# Antibody substitutions against UPF0434 protein IP80_09120

The target is the bacterial UPF0434 protein IP80_09120.

Target sequence: MSLDHRLIDLLVCPVCKGPLEMHRDAEQRPTALVCPADRLAFPLRDGIPVMLESEARPLDGPAAA

Starting antibody Fv, numbered sequentially along each chain: VH: QVQLLQSGAELVRPGSSVKISCKASGYTFTDHNIHWVKQRPGQGLEWIGQINLRLDRTHYNGNFRDKATLTADKSSSTAYMHLSSLTSEDSAVYFCARLDRRRLALDYWGQGTLVTVSA VL: DIQMTQSPASLSVSVGETVTITCRASENISSYLIWYQQKQGKSPQLLVYAADNLADGVPSRFSGSGSGTQYSLKINSLQSEDFGSYYCQHVYLGLITFGAGTKLEIK

The predicted pose of the binder on its target:
Amino acid sequence: MSLDHRLIDLLVCPVCKGPLEMHRDAEQRPTALVCPADRLAFPLRDGIPVMLESEARPLDGPAAA
Amino acid sequence: QVQLLQSGAELVRPGSSVKISCKASGYTFTDHNIHWVKQRPGQGLEWIGQINLRLDRTHYNGNFRDKATLTADKSSSTAYMHLSSLTSEDSAVYFCARLDRRRLALDYWGQGTLVTVSA
Amino acid sequence: DIQMTQSPASLSVSVGETVTITCRASENISSYLIWYQQKQGKSPQLLVYAADNLADGVPSRFSGSGSGTQYSLKINSLQSEDFGSYYCQHVYLGLITFGAGTKLEIK
């Protein structure tokens, strides 16, 4: 947990260089790093963040409605 | 230094449309999203939507999806909001504001554009 | 949708008093809660970002606090230039919701 926290603090959005938020599932397991400014979700694969624009998923969430 | 300068007041009839401009200066235009906010007289702030100038993507408050269209001209560092099918409910001051990508806050605001829709 | 309830809606106070304005979310939200000041006839101005960080040039008599569902803006030793309206703002995945506002009137 502490190693993941320190790693996350060093990461920025590869698009805007802005801050990221850790997104978690109902069991509090990390699922994605989200850039709020760009509304992009970057996946975790085997617990490793994939910080590539080509791997990002745009967020088209219900809050937009 | 950073400045958002909006176009002047509009007095228009119901059913028409308007296009409000927001000219940015003092920073690299594509580095920060532009947000638009409505304020009816004596009322609070209502978020309309935003344009991401780096990704060329827009997102809207659902209440404005059929009302507002956000565009920009990167060569002139100018953002635009088009409001269509105007009614008296659209009479308001409209602000543009810059989202600081690090603070995730609207750190600089335009002076506002008054739109009055009168029969 | 996350609802933001800002209270009080209005307040009439004297110079020198201490004021607290609250903003409550219907669900836990991130600490990206923002406070703005809007003086009569002017554009809003950023006061506080990320719940408790003062924006540049904001006097130290202003402070923000809170987490989860409850956030507050406190003004110590109120000055005559502090009258106007105050708005909280939440950002959810880059989308913005404003509180209804608090009108602060100076007696």

The structures and binding effects here are a prediction model's presumably sensible guesses, and none has been measured.

## Around target Pro36 and Arg39

The starting antibody is our template, and each step is judged against the template of the moment. We begin with heavy-chain L99V and light-chain G94Y. Leu99 grazes target Ala37, while Gly94 makes a backbone-to-backbone hydrogen bond with target Pro36. Computed binding goes down, and the model finds no convincing pose. Tyrosine may not tolerate the backbone shape that glycine allows, though valine could share the blame.

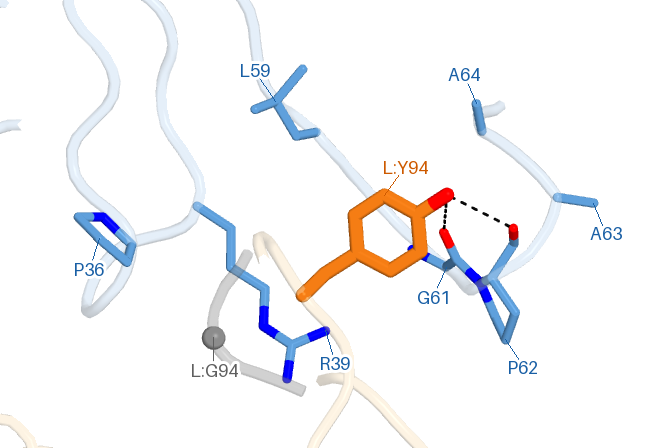
Light-chain G94Y near target Pro36 and Arg39, with the old side chain gray, the new one orange and target residues blue. These views use one predicted model apiece and draw its polar contacts as dashes; some don't hold up in repeat predictions, and the text doesn't count them.

Next come heavy-chain R57I and light-chain L93D. Arg57 rests on target Pro58; Leu93 lies against target Leu59 and hydrogen-bonds through its backbone to target Arg39. The pair ranks lower, with no reliable placement. Aspartate might be unwelcome so near target Glu21.

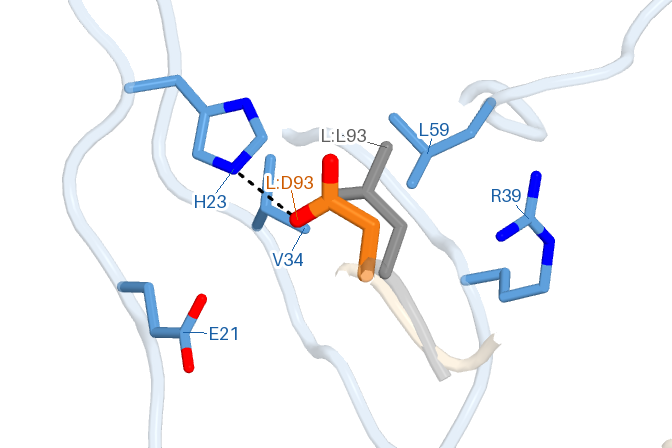
Light-chain L93D with target Glu21, Arg39 and Leu59.

Light-chain L93I alters the same leucine, together with heavy-chain L55W, where Leu55 nestles against target Val15, Asp38 and Leu40. The calculation disfavors this too, and the pose is uncertain. The large indole or the β-branched isoleucine could be hard to fit.

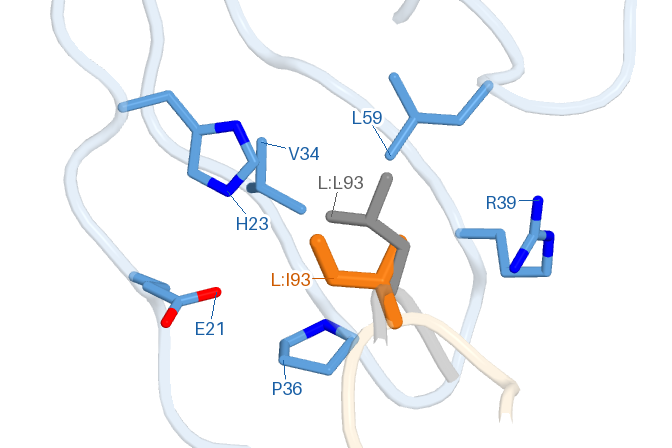
Light-chain L93I among target Glu21, Pro36, Arg39 and Leu59.

Now light-chain L93G removes that leucine's side chain, and light-chain Y32Q replaces a tyrosine lying on target Glu21. Computed binding rises sharply, and this becomes the template. The Gly93 backbone bonds to both Glu21 and Arg39, Gln32 only brushes Glu21 and Pro36, and light-chain Tyr92 settles onto target Glu21 and His23. The Gly94 bond to Pro36 and the Leu55 contact with Leu40 are lost. Shedding bulk probably lets the loop reseat, but the credit belongs to the pair.

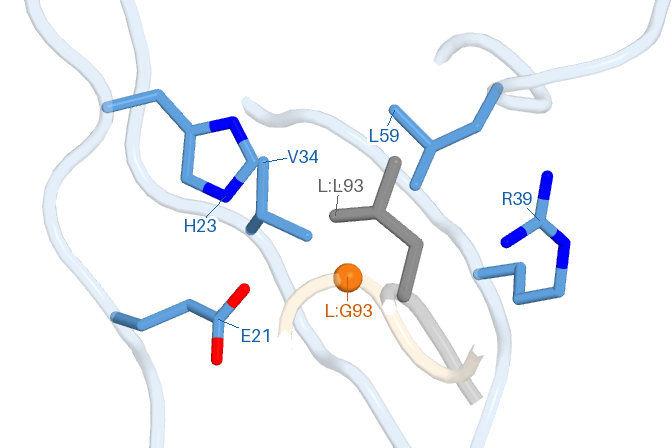
Light-chain L93G beside target Glu21, His23 and Arg39.

## The two CDR3 loops

Heavy-chain N52I and R101D change two hydrogen-bonding residues: Asn52 bonds to target Asp38, and Arg101 lies on target Cys16 and bonds to its backbone. By the model, this variant is much less likely to bind, and it has no dependable pose. Isoleucine cannot make the asparagine's bond, and Asp101 would bring negative charge toward Asp38.

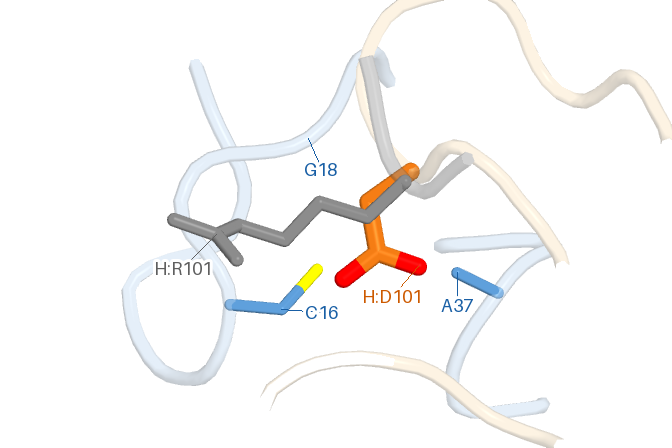
Heavy-chain R101D, laid onto the template's pose, near target Cys16, Gly18 and Ala37.

The following step combines heavy-chain L99F, at the edge of target Ala37, with light-chain Y92G, which deletes the ring on target Glu21 and His23. It ranks lower. Phe99 sits against Ala37, but heavy-chain Leu104 loses its own contact there, and Gly92 hardly reaches Glu21. The exchange at Ala37 apparently does not repay the missing ring.

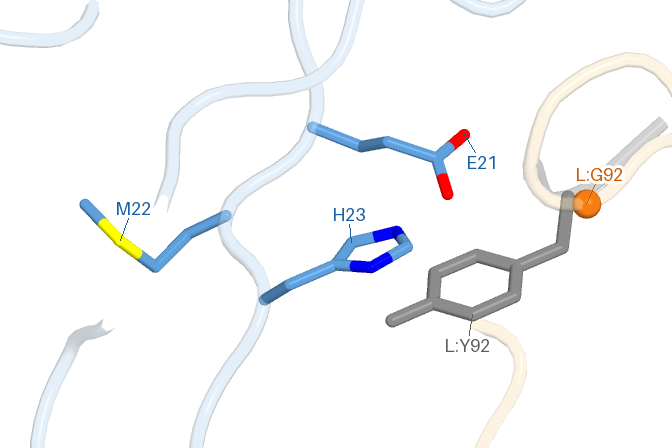
Light-chain Y92G opposite target Glu21, Met22 and His23.

Light-chain G93S and G94D put side chains on both glycines, the first bonded to target Glu21 and Arg39, the second skimming target Pro36 and Arg39. Computed binding falls steeply, and the model cannot place the antibody with confidence. This turn may need glycine's compactness or backbone freedom.

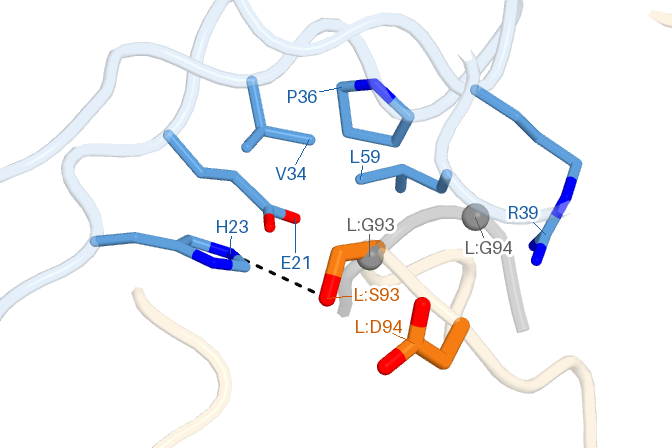
Light-chain G93S and G94D near target Glu21, Pro36 and Arg39.

Heavy-chain R102H replaces an arginine just grazing target Pro19, while light-chain Y92S takes the ring off target Glu21 and His23. The calculation strongly disfavors them. His102 gains contact with target Lys17, but Ser92 barely meets Glu21, so lost aromatic packing is again a likely cost.

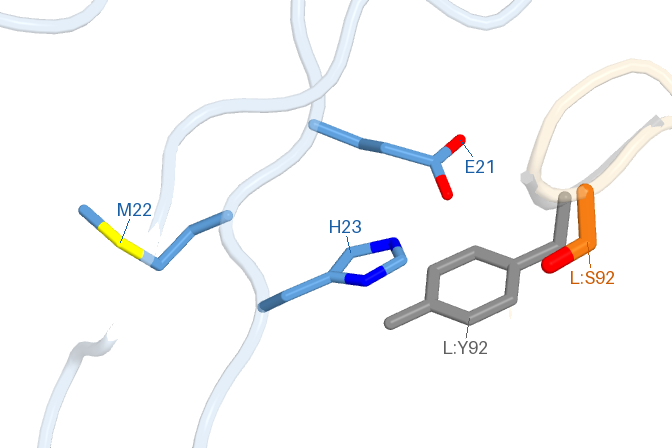
Light-chain Y92S facing target Glu21, Met22 and His23.

The same Y92S is then paired with heavy-chain R101G, removing the arginine on target Cys16. This ranks below the template, though less severely, so the partner substitution matters. Gly101 and Ser92 make only glancing contacts. Heavy-chain Leu55 shifts from target Asp38 to Leu40, light-chain Gln32 meets target Pro19, and light-chain Leu95 leaves target Arg39. The new contacts seem too little to replace two large side chains.

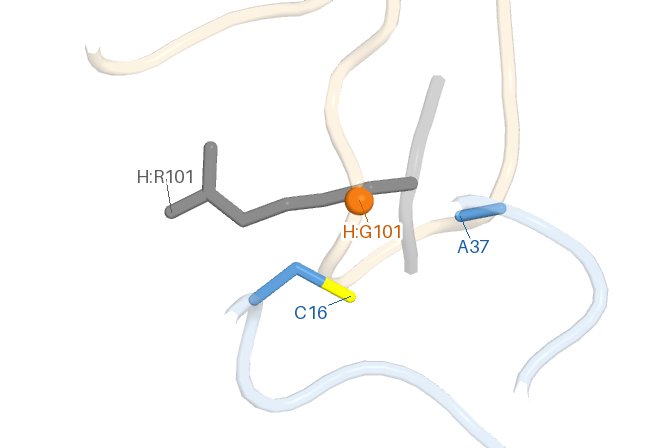
Heavy-chain R101G beside target Cys16 and Ala37.

## Target Cys16 to His23, and Ala37

Heavy-chain R54Y and R102I replace arginines that respectively lie on target Cys16 and graze target Pro19. Computed binding is essentially unchanged. Tyr54 leans on target Val15, and Ile102 skims target Cys16 through Pro19. Neither charge seems essential, unless opposing effects cancel.

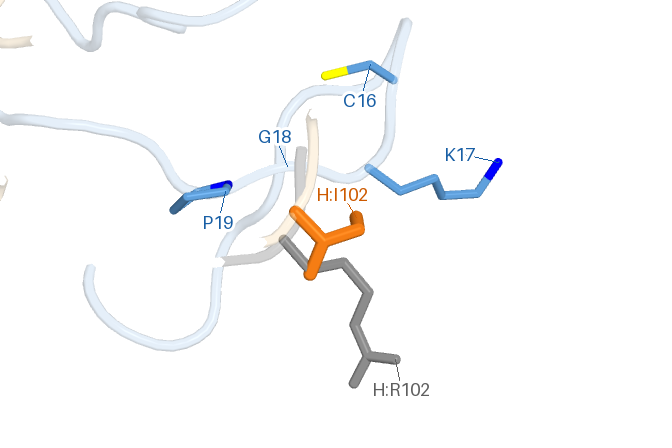
Heavy-chain R102I along target Cys16, Lys17, Gly18 and Pro19.

With heavy-chain R54K and R101K, both arginines on target Cys16 become lysines. The calculation favors the pair, and it is our new template. Lys54 only brushes target Val15. Lys101 gives up the hydrogen bond to Cys16 but lies against Cys16 and Ala37 and forms a salt bridge with target Asp38. That charge pairing is a plausible source of the gain, although the lysines are not tested separately.

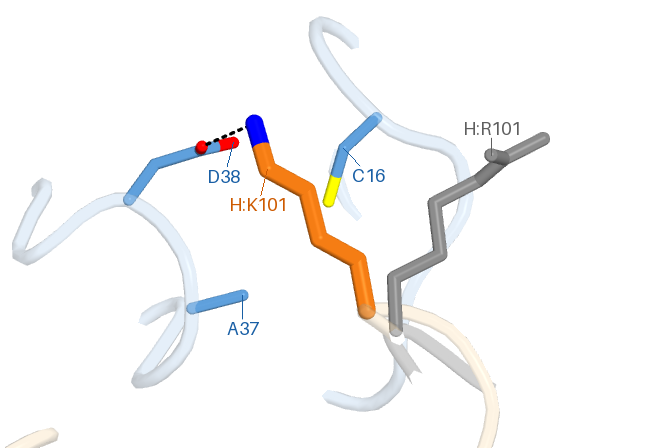
Heavy-chain R101K with target Cys16, Ala37 and Asp38.

Heavy-chain Leu99 now rests on target Ala37. We try L99M there, plus light-chain Y92E at the ring on target Glu21 and His23. The result ranks far lower. Met99 keeps the Ala37 contact, but Glu92 ends up close to Glu21, and light-chain Leu95 slips off target Arg39. Repulsion between the carboxylates probably compounds the loss of the ring.

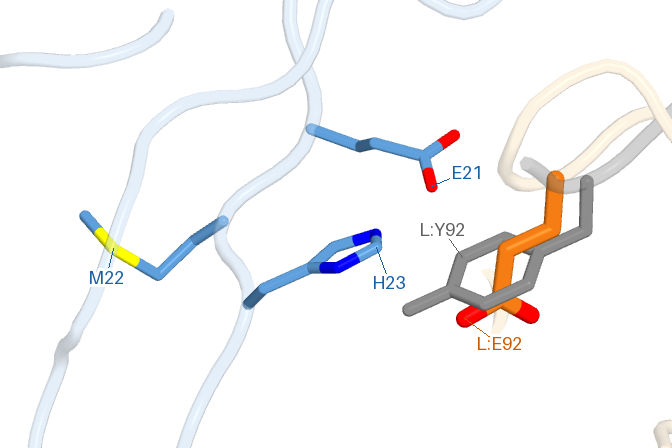
Light-chain Y92E near target Glu21, Met22 and His23.

Heavy-chain L99Y and light-chain Y92W put larger side chains at those two contacts. Computed binding drops a long way. Both still touch their target partners, and heavy-chain Asn52 and Arg57 gain bonds to the target backbone at Ala37 and Asp38, respectively. However, heavy-chain Lys101 loses Ala37 and its salt bridge, and Arg102 loses target Lys17. Extra bulk may be displacing the heavy-chain CDR3.

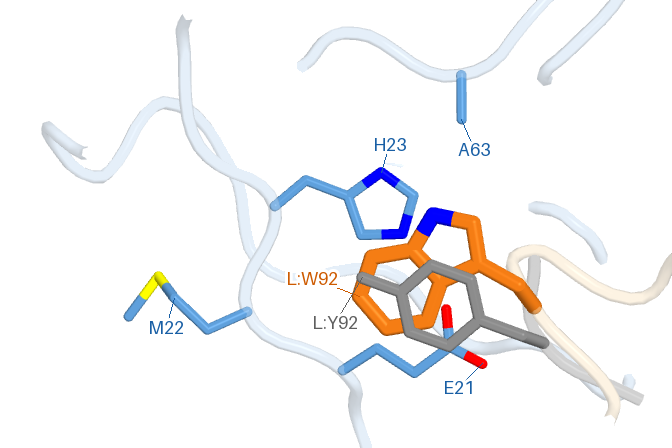
Light-chain Y92W with target Glu21, Met22, His23 and Ala63.

## The rim and target Asp38

Heavy-chain H32Y changes a residue with no lasting target contact, and light-chain L95E replaces a leucine lying on target Arg39. By the model this design is more likely to bind, so it becomes the template. Neither new residue holds a steady contact, and Glu95 makes no salt bridge with Arg39, but light-chain Gly94 regains its backbone bond to target Pro36. The effect may be indirect; the contacts do not really explain it.

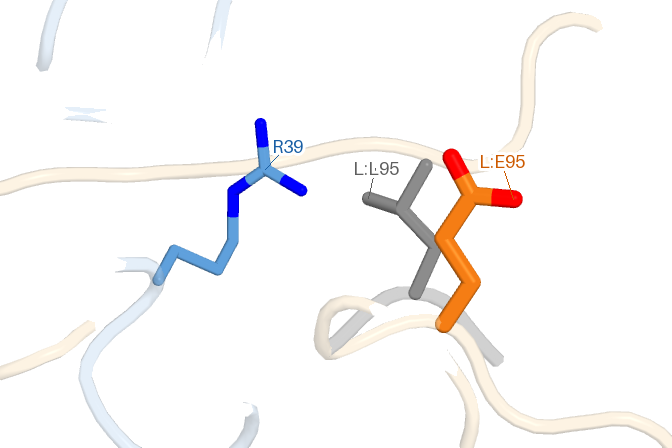
Light-chain L95E and target Arg39.

Heavy-chain N33H and K101R alter the asparagine bonded to the backbone of target Ala37 and the lysine paired with target Asp38. Computed binding goes down. Arg101 keeps the lysine's contacts, salt bridge included, and His33 keeps the Ala37 bond and adds one to Asp38. Heavy-chain Arg57 also reaches the backbone of target Asp60, and light-chain Gln32 meets target Pro19. Yet heavy-chain Asn52 and Leu55 both lose Asp38, which suggests that the larger newcomers crowd out better partners.

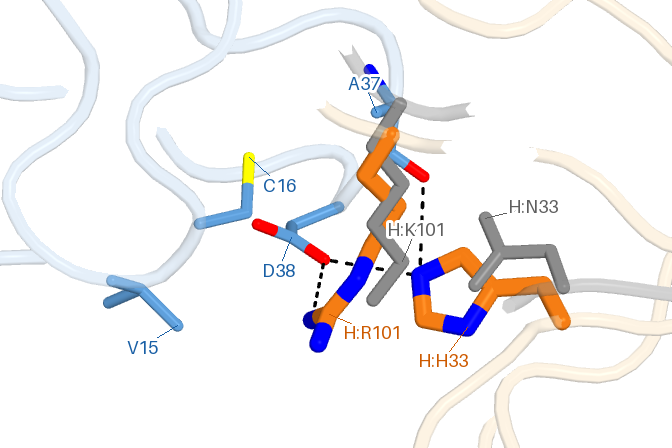
Heavy-chain K101R and N33H around target Cys16, Ala37 and Asp38.

Heavy-chain A105P and light-chain S30N involve two residues without persistent target contacts. The ranking stays about level, and the template is retained. The replacements also stay clear of the target, which probably explains the indifference.

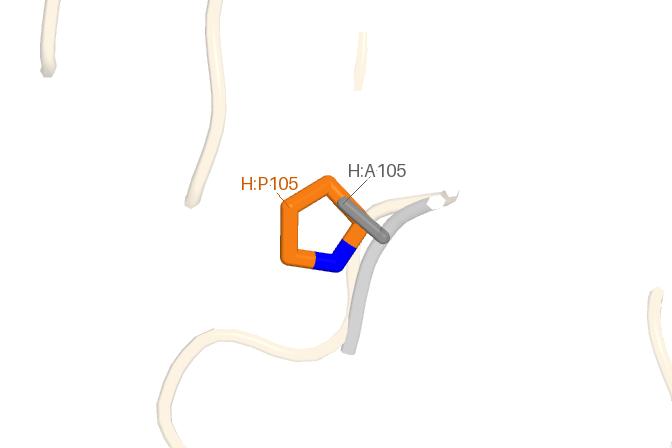
Heavy-chain A105P, with no target residue near enough to draw.

## What the target wants

The best design carries heavy-chain H32Y, R54K and R101K with light-chain Y32Q, L93G and L95E. It ranks far above the start, with a confidently predicted interface.

Its sequence: VH: QVQLLQSGAELVRPGSSVKISCKASGYTFTDYNIHWVKQRPGQGLEWIGQINLKLDRTHYNGNFRDKATLTADKSSSTAYMHLSSLTSEDSAVYFCARLDKRRLALDYWGQGTLVTVSA VL: DIQMTQSPASLSVSVGETVTITCRASENISSQLIWYQQKQGKSPQLLVYAADNLADGVPSRFSGSGSGTQYSLKINSLQSEDFGSYYCQHVYGGEITFGAGTKLEIK

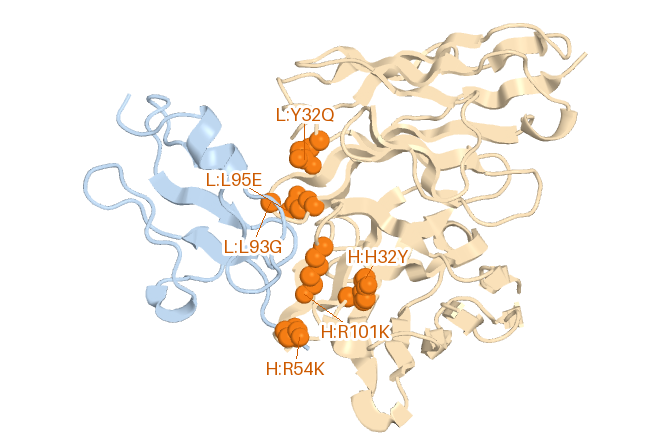
The final complex, target pale blue and binder pale orange, with side chains that differ from the start as orange spheres.

The predictions favor a binder centered on target Pro36 to Arg39. In the heavy chain, that means compact polar Asn33 and Asn52 for the Ala37 backbone and Asp38, Lys101 for a salt bridge to Asp38, and His59 to hydrogen-bond with Arg39. Leucines at 55, 99 and 104 supply the packing around them, while Arg57 and Arg102 rest on target Pro58 and Lys17.

In the light chain, the model prefers tyrosine at 92 against target Glu21 and His23, followed by two glycines whose backbones bond to Glu21, Arg39 and Pro36.

Since every step changes two residues, individual preferences remain inferences. With that caveat, the predictions argue against side chains at light-chain 93 and 94, a small, acidic or oversized residue at light-chain 92, acid at heavy-chain 101, and extra bulk around target Ala37 and Asp38.